The target is a PfkB domain protein from Desulfonatronovibrionaceae.

Target sequence: MHENAFDRVLVFGEVLFDIFPDQSRVIGGAPFNAARHLQGLGLDPFFVSRVGRDAPGEEVREQMQLWGMNRQGLQVDQDRPTGMVLVRFKGDEPYYEIKEEVAFDYIEQDQEQSSFEGRTLFYHGTLAARSSISASTLYALAQKKDQEVFCDINLRDPWWSRELVRDILSWCSYLKVNLDELEEVASILEIREEGLQARARMVQKVCGLKCLVLTMGGDGAMLFPGDREHLFAAAPKVSSFEDAVGAGDSFSAIFLMGLCRGWSWESILQRAVRIAAEVCSIKGAVPEEKDFYSRFARSVMHDGP

Starting minibinder sequence: MVEEIRELIEFLIDILEDLAVAKFAVRQIANSPEGPDKEDRKELREIIDILEDMLDDVKEAFEEVREELEKRKR

Here is the predicted structure of the unmutated complex.
Amino acid sequence: MHENAFDRVLVFGEVLFDIFPDQSRVIGGAPFNAARHLQGLGLDPFFVSRVGRDAPGEEVREQMQLWGMNRQGLQVDQDRPTGMVLVRFKGDEPYYEIKEEVAFDYIEQDQEQSSFEGRTLFYHGTLAARSSISASTLYALAQKKDQEVFCDINLRDPWWSRELVRDILSWCSYLKVNLDELEEVASILEIREEGLQARARMVQKVCGLKCLVLTMGGDGAMLFPGDREHLFAAAPKVSSFEDAVGAGDSFSAIFLMGLCRGWSWESILQRAVRIAAEVCSIKGAVPEEKDFYSRFARSVMHDGP
Amino acid sequence: MVEEIRELIEFLIDILEDLAVAKFAVRQIANSPEGPDKEDRKELREIIDILEDMLDDVKEAFEEVREELEKRKR
């Protein structure tokens, strides 16, 4: 059993299916992808979400069982379908229709969520909070004491609001943004600093974050810890690129693992960009083989904490 | 000798950071609705393409130097 700074890793948010024009479907949702990566890394996340009483919902339950994930936090909605995103095209440009009135809009509070006693590392995004019921559950979870909150803001138009973002910024300990999301957050906070690094540092300071995470796609990422100067890591070249789906979610999982294990900021950043690049070389958001995580874990052990 | 290679790696990382920041700054200007006209935006996007090519080249050099460090550590 590994020494761990937290008694529980909690993940809240959507699980859904991307539906493509050829009618193929791929399981996704940033919180679920992160939870699968955390499970592969051996962190045993408690995933709070909701699926429908339907074939896609059963597929999620089967996926979780295959990975050995704890399914106690996954709710089943008797009426609403499992979440889905329709991938459509206007000419050559894809766009995404996230369906309304789906199961993850109705994630309810329950006794197991509220009765846990111990130090929690809590991951959440924003999409599920588009609904008042799921937002109410998020707000209740965010108010618990003895926890650190990591938010991957992951803004999806038109489902977020400035008010929601302000609330999240009032309680999160760690914030992960991409370049566009940094601009949105800076605008919401009325930050006037110009220049990428100065703006990111000001967000970190104004919100009192323990660390701001700035992802830059194939260029790499920066960390802005509250206790030192920022760090940059370039992403490794991906020679057999498949797609970028889930790369950010794997980044989040390694960041959370690093917090659990007390890694230095340098180690967290280097390992996070590496796993994100490795995920870009596979099809889909998570690997099919658990050997992927064993190989990655062995590589991490050789590099030290 | 190992220390000199580490110093080179740190130098290449600094260049990669500077190029990434420059690319983002140019992209912001090119995409600003109140910024340059359509022809200027096209030229700025061509500069972004150049910066991307430079990032690729420097990243390749960085990876070659990192591999050399790993060989010497064994």

All structures here are predicted, and each mutation's effect is inferred from how a model rates the interface, not measured.

The first design carries Q28N and is a poorer predicted binder than the start. Gln28, on the binder's first helix, only grazes target Glu183, and the shorter Asn makes no lasting contact. On the second helix, binder Lys59 loses its hydrogen bond to the backbone of target Ala235, and both it and binder Glu63 stop packing against target Lys237. These distant losses may matter more than the local one.

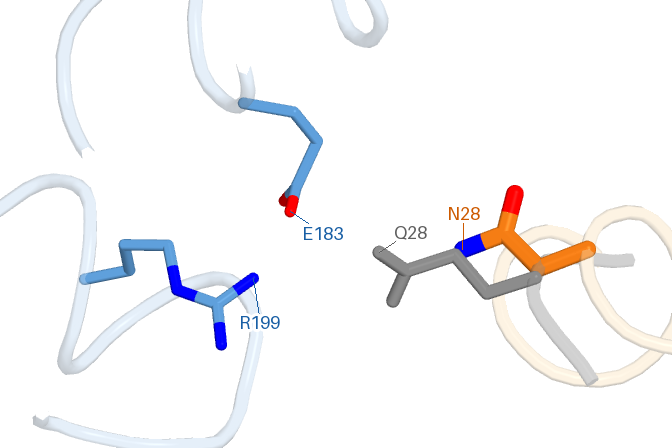
Q28N beside target Glu183 and Arg199, with the old side chain gray, the new one orange and target residues blue. Throughout, dashed lines are the polar contacts of just the one model drawn; the text counts only contacts that most of the models share.

I5L, again made on the starting sequence, leaves predicted binding about the same. Neither Ile nor Leu at this first-helix position has a steady partner on the target, and the mutation is not kept.

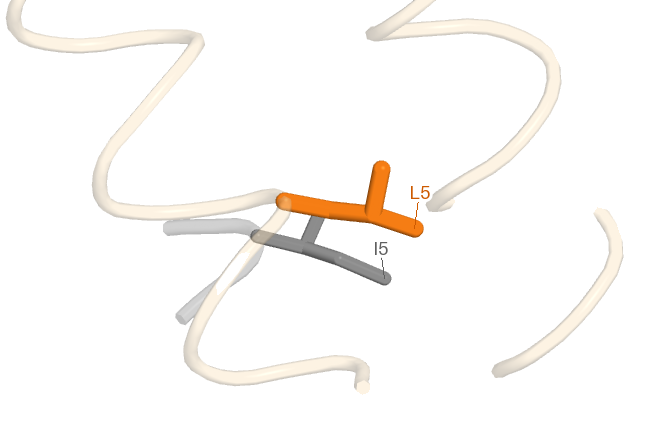
I5L, with no target residue near enough to draw.

Together, I13W, K23R and E60A are computed to be strongly unfavorable. Originally, binder Ile13 rests on target Phe232, while binder Lys23 and Glu60 form salt bridges with target Asp219 and Lys237, respectively. The mutant cannot be placed reliably on the target, so added bulk and a deleted charge both remain suspects.

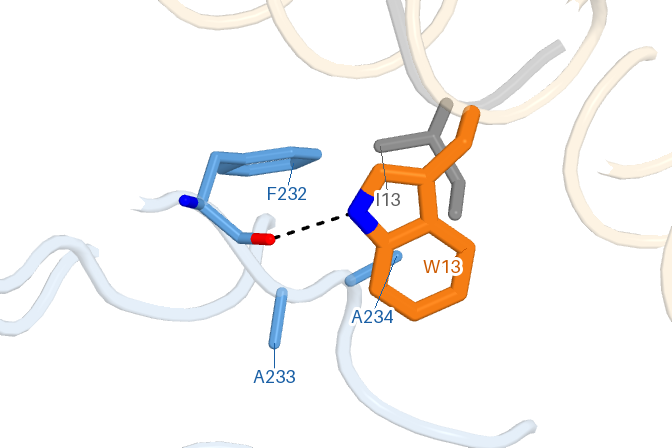
I13W with target Phe232, Ala233 and Ala234.

The design with A20W and E63Q is a far poorer predicted binder. Binder Ala20, on the first helix, lies against target Asp219, and binder Glu63 hydrogen-bonds to the backbone of target Lys237. No convincing arrangement emerges for the mutant. An indole may not fit where a methyl sat, though the two mutations are not separated.

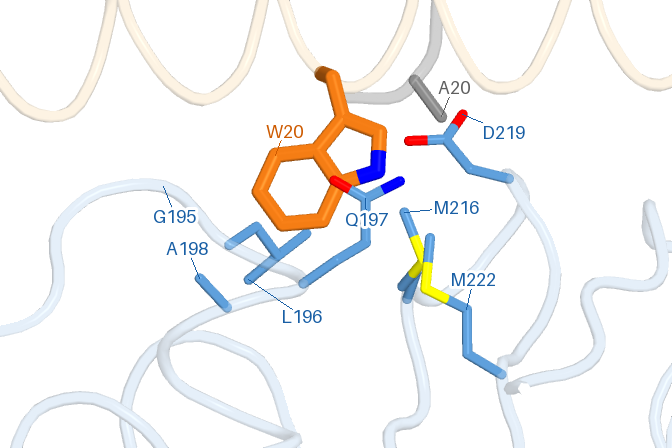
A20W laid onto the earlier design's pose, among target residues including Leu196, Gln197, Met216, Asp219 and Met222.

Combining D56W, K59S and E63D on the second helix is predicted to destabilize the complex. Binder Trp56 packs against target Lys237, which Asp56 only brushed. However, Ser59 gives up the lysine's hydrogen bonds to the target backbone at Gly218 and Ala235, and Asp63 loses hold of target Lys237. Binder Phe24 also leaves target Glu183. The shortened side chains probably cannot reach the target loops.

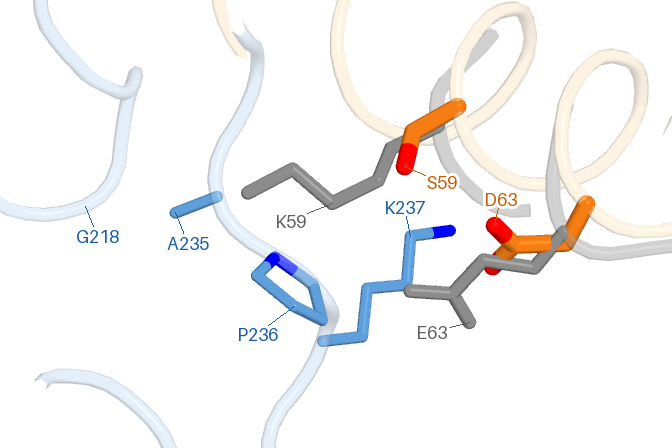
K59S and E63D with target Gly218, Ala235, Pro236 and Lys237.

A design bearing A20Q, K23N and D56P underperforms badly in silico. It has no trustworthy pose to inspect, but each mutation could plausibly hurt. Gln enlarges the side chain facing target Asp219, Asn removes the charge paired with that aspartate, and Pro may distort the binder's second helix.

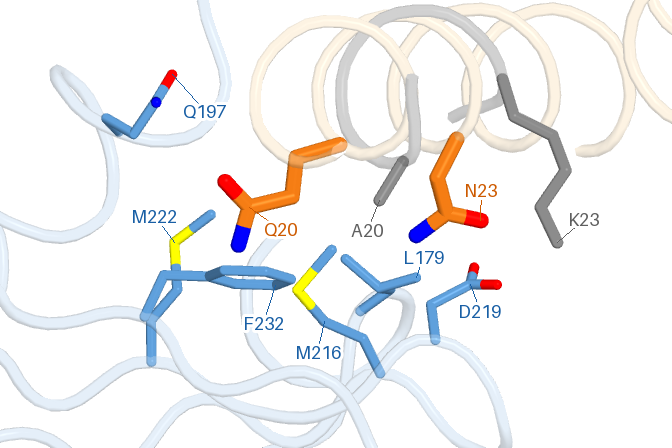
A20Q and K23N laid onto the earlier design's pose, with target Leu179, Gln197, Met216, Asp219, Met222 and Phe232.

Pairing K23R with D56N is computed to be unfavorable. Binder Arg23 keeps the salt bridge to target Asp219, Asn56 loses a marginal contact with target Lys237, and binder Val21 gains packing against target Gln197. These contacts do not readily explain the decline. The starting sequence remains the best design so far.

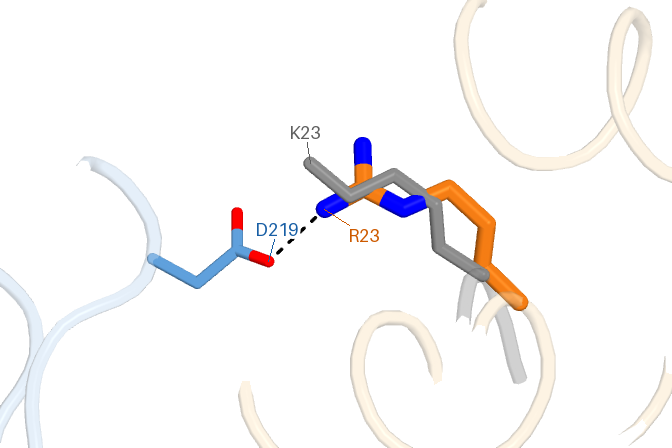
K23R with target Asp219.

F24H with E60D gives a better predicted binder. On the first helix, Phe24 lay against target Leu179, Glu183 and Leu196, and His24 keeps just the two leucines. On the second, Asp60 preserves the salt bridge to target Lys237, which now packs against binder Asp56 instead of Glu63. A smaller, more polar ring may suit a patch bordered by an acid, or the shorter Asp may position the lysine better. Both mutations are carried forward.

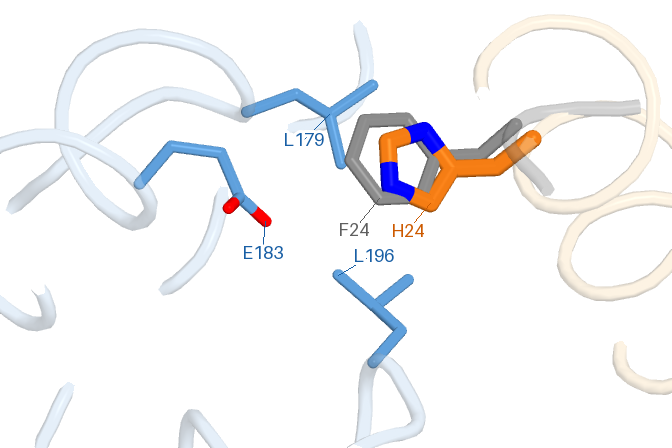
F24H with target Leu179, Glu183 and Leu196.

Adding I13W and A20M is predicted to destabilize the complex severely. In the best design so far, binder Ile13 only skims target Phe232, and Ala20 still sits against target Asp219. With both enlarged, the binder finds no dependable placement. Crowding is a reasonable guess, since earlier designs enlarging either position fare similarly.

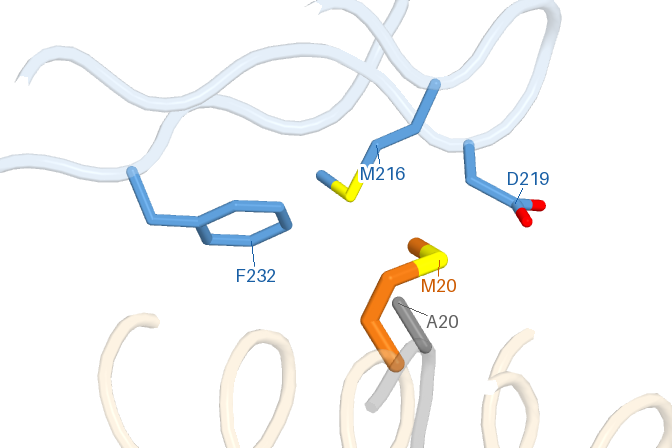
A20M with target Met216, Asp219 and Phe232.

On its own, I13N outperforms the best design so far in silico. Where Ile made a glancing contact, binder Asn13 packs against target Phe232 and hydrogen-bonds to its backbone. Binder Val21 also regains contact with target Leu196. Phe232 lies in a target strand, and the amide probably satisfies a backbone group that a hydrocarbon cannot. Asn13 is kept.

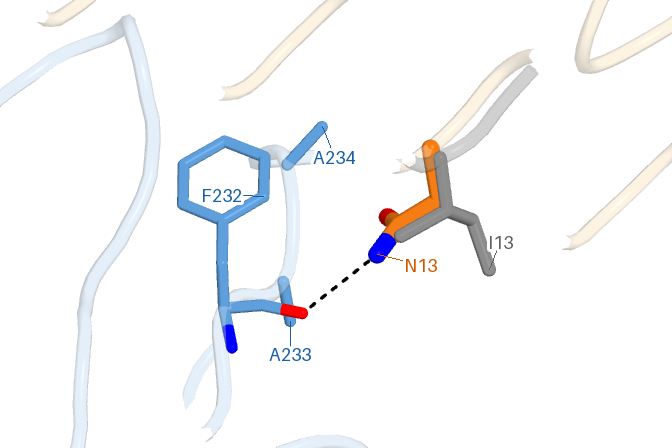
I13N with target Phe232, Ala233 and Ala234.

The first-helix mutations L16F, E17M and A20V yield a much poorer predicted binder. Binder Phe16 adds target Asp219 to the leucine's contacts with Phe232 and Ala234, and Val20 adds target Met216. Binder Met17 still lies on target Met222 and Phe232 but lacks the glutamate's hydrogen bonds to target Gln197 and His230. Binder Val21 leaves Gln197, and the backbone of binder Asp56 loses a hydrogen bond to target Lys237. Extra packing apparently does not repay the lost polar contacts, and it may itself crowd the site.

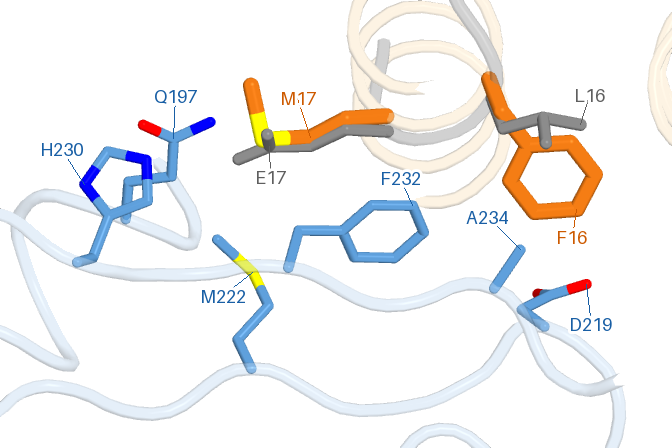
E17M and L16F with target Gln197, Asp219, Met222, His230, Phe232 and Ala234.

With V21S and K59R, the design underperforms in silico. Binder Ser21, on the first helix, trades packing against target Leu196 and Gln197 for a hydrogen bond to Gln197. Binder Arg59 bonds to the target backbone at Ala235 but no longer at Gly218, and target Lys237 loses both its packing with this residue and its bond to the binder's Asp56 backbone. The cost could lie in uncovering the leucine, or in a guanidinium fitting less well between the two loops.

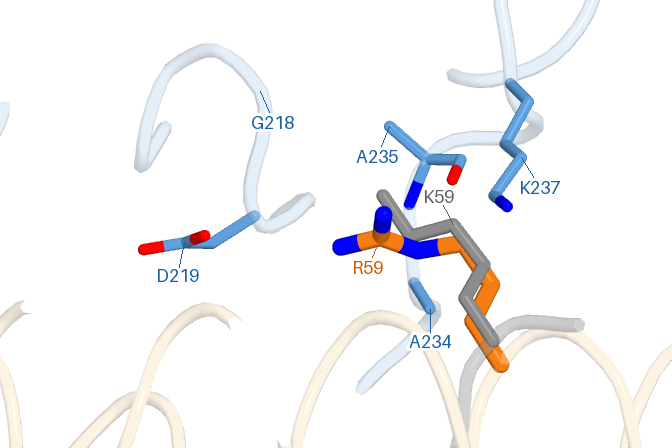
K59R with target Gly218, Asp219, Ala234, Ala235 and Lys237.

D56S is computed to be roughly neutral. Binder Ser56 retains the backbone hydrogen bond to target Lys237 and replaces the aspartate's packing with a side-chain hydrogen bond to the same residue. The exchange looks even, and Asp56 stays.

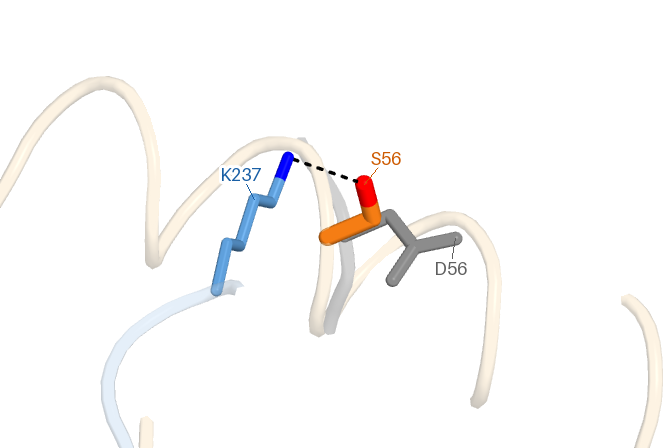
D56S with target Lys237.

The combination of P33T, E63F and R66K is predicted to stabilize the complex. On the second helix, Glu63 by now hardly reaches target Pro236, whereas Phe63 packs against both Ala235 and Pro236, a nonpolar surface well suited to a ring. Nearby, binder Lys66 turns the arginine's faint contact with target Gln270 into a hydrogen bond, although binder Leu16 slips off target Ala234. Binder position 33, in a loop, has no steady target contact as either Pro or Thr. The helix mutations are the likelier contributors, but none is isolated, and all three are kept.

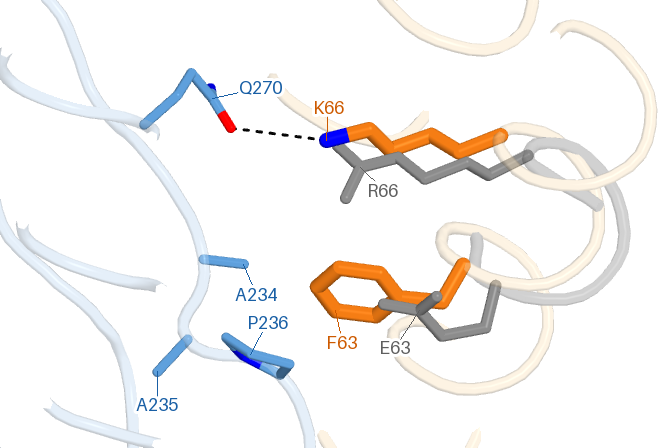
E63F and R66K with target Ala234, Ala235, Pro236 and Gln270.

Introducing N13K and A20R is computed to be highly unfavorable. Long cations replace the amide bonded to the backbone of target Phe232 and the methyl beside target Asp219, and the binder's position becomes uncertain. Arg might seem a natural partner for that aspartate, but there is probably too little room.

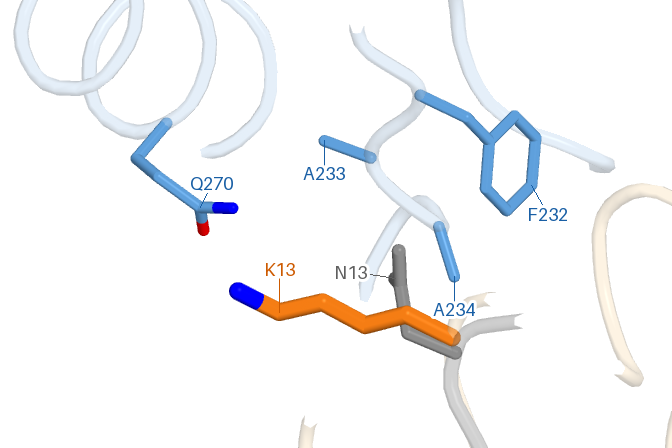
N13K laid onto the earlier design's pose, with target Phe232, Ala233, Ala234 and Gln270.

N13L plus F63W makes a poorer predicted binder. Binder Leu13 touches target Phe232 but cannot make the amide's hydrogen bond, and Trp63 holds target Pro236 while losing Ala235. The bond from the binder's Asp56 backbone to target Lys237 also disappears. This fits the earlier preference for Asn13, though the larger ring may share the blame.

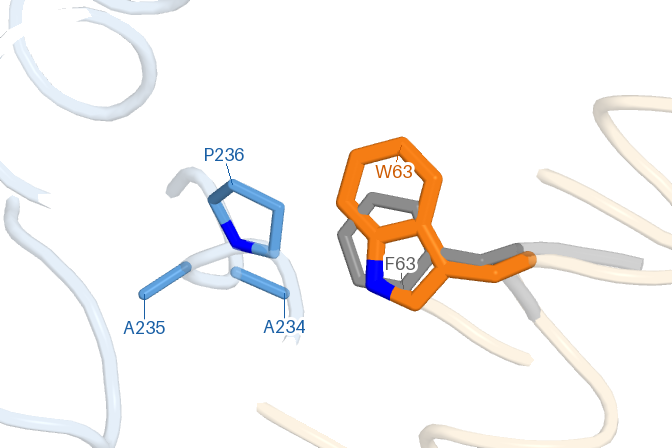
F63W with target Ala234, Ala235 and Pro236.

The best design overall carries I13N, F24H, P33T, E60D, E63F and R66K. It is a far better predicted binder than the start, with a confidently modelled interface.

Its sequence is: MVEEIRELIEFLNDILEDLAVAKHAVRQIANSTEGPDKEDRKELREIIDILEDMLDDVKDAFFEVKEELEKRKR

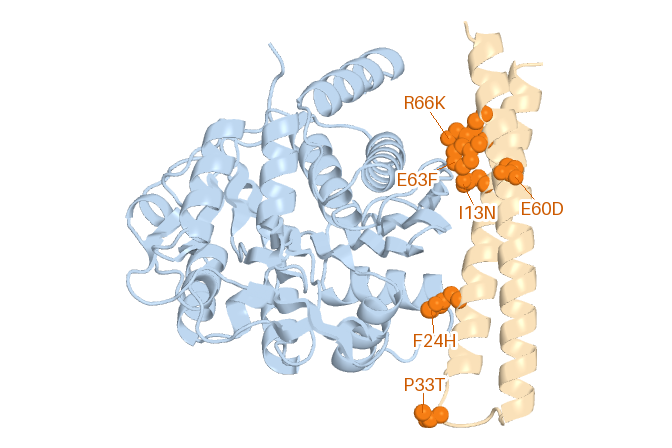
The whole final complex, with the target pale blue, the binder pale orange and side chains that differ from the start as orange spheres.

For this target, the predictions favor a binder that hydrogen-bonds to the target backbone and packs with side chains of moderate size. On the first helix, the clearest preference is for Asn13, whose amide meets the backbone of target Phe232. The favored arrangement also has binder Glu17 bonded to target Gln197 and His230, and binder Lys23 paired with target Asp219. Binder Leu16, Val21 and His24 supply packing across target Phe232, Leu196 and Leu179. Binder position 20 seems best left as Ala, since every design that enlarges it fares far worse, albeit always alongside other mutations.

On the second helix, the predictions favor Lys59 reaching the target backbone at Gly218 and Ala235, Asp60 and either Asp or Ser at 56 around target Lys237, Phe63 on target Ala235 and Pro236, and Lys66 at target Gln270. They argue against shortening binder Gln28 to Asn and, on the evidence of combined mutations, against bulk at binder positions 13 and 20, replacing Lys59, or trading the hydrogen bonds of Glu17 for hydrophobic contact alone.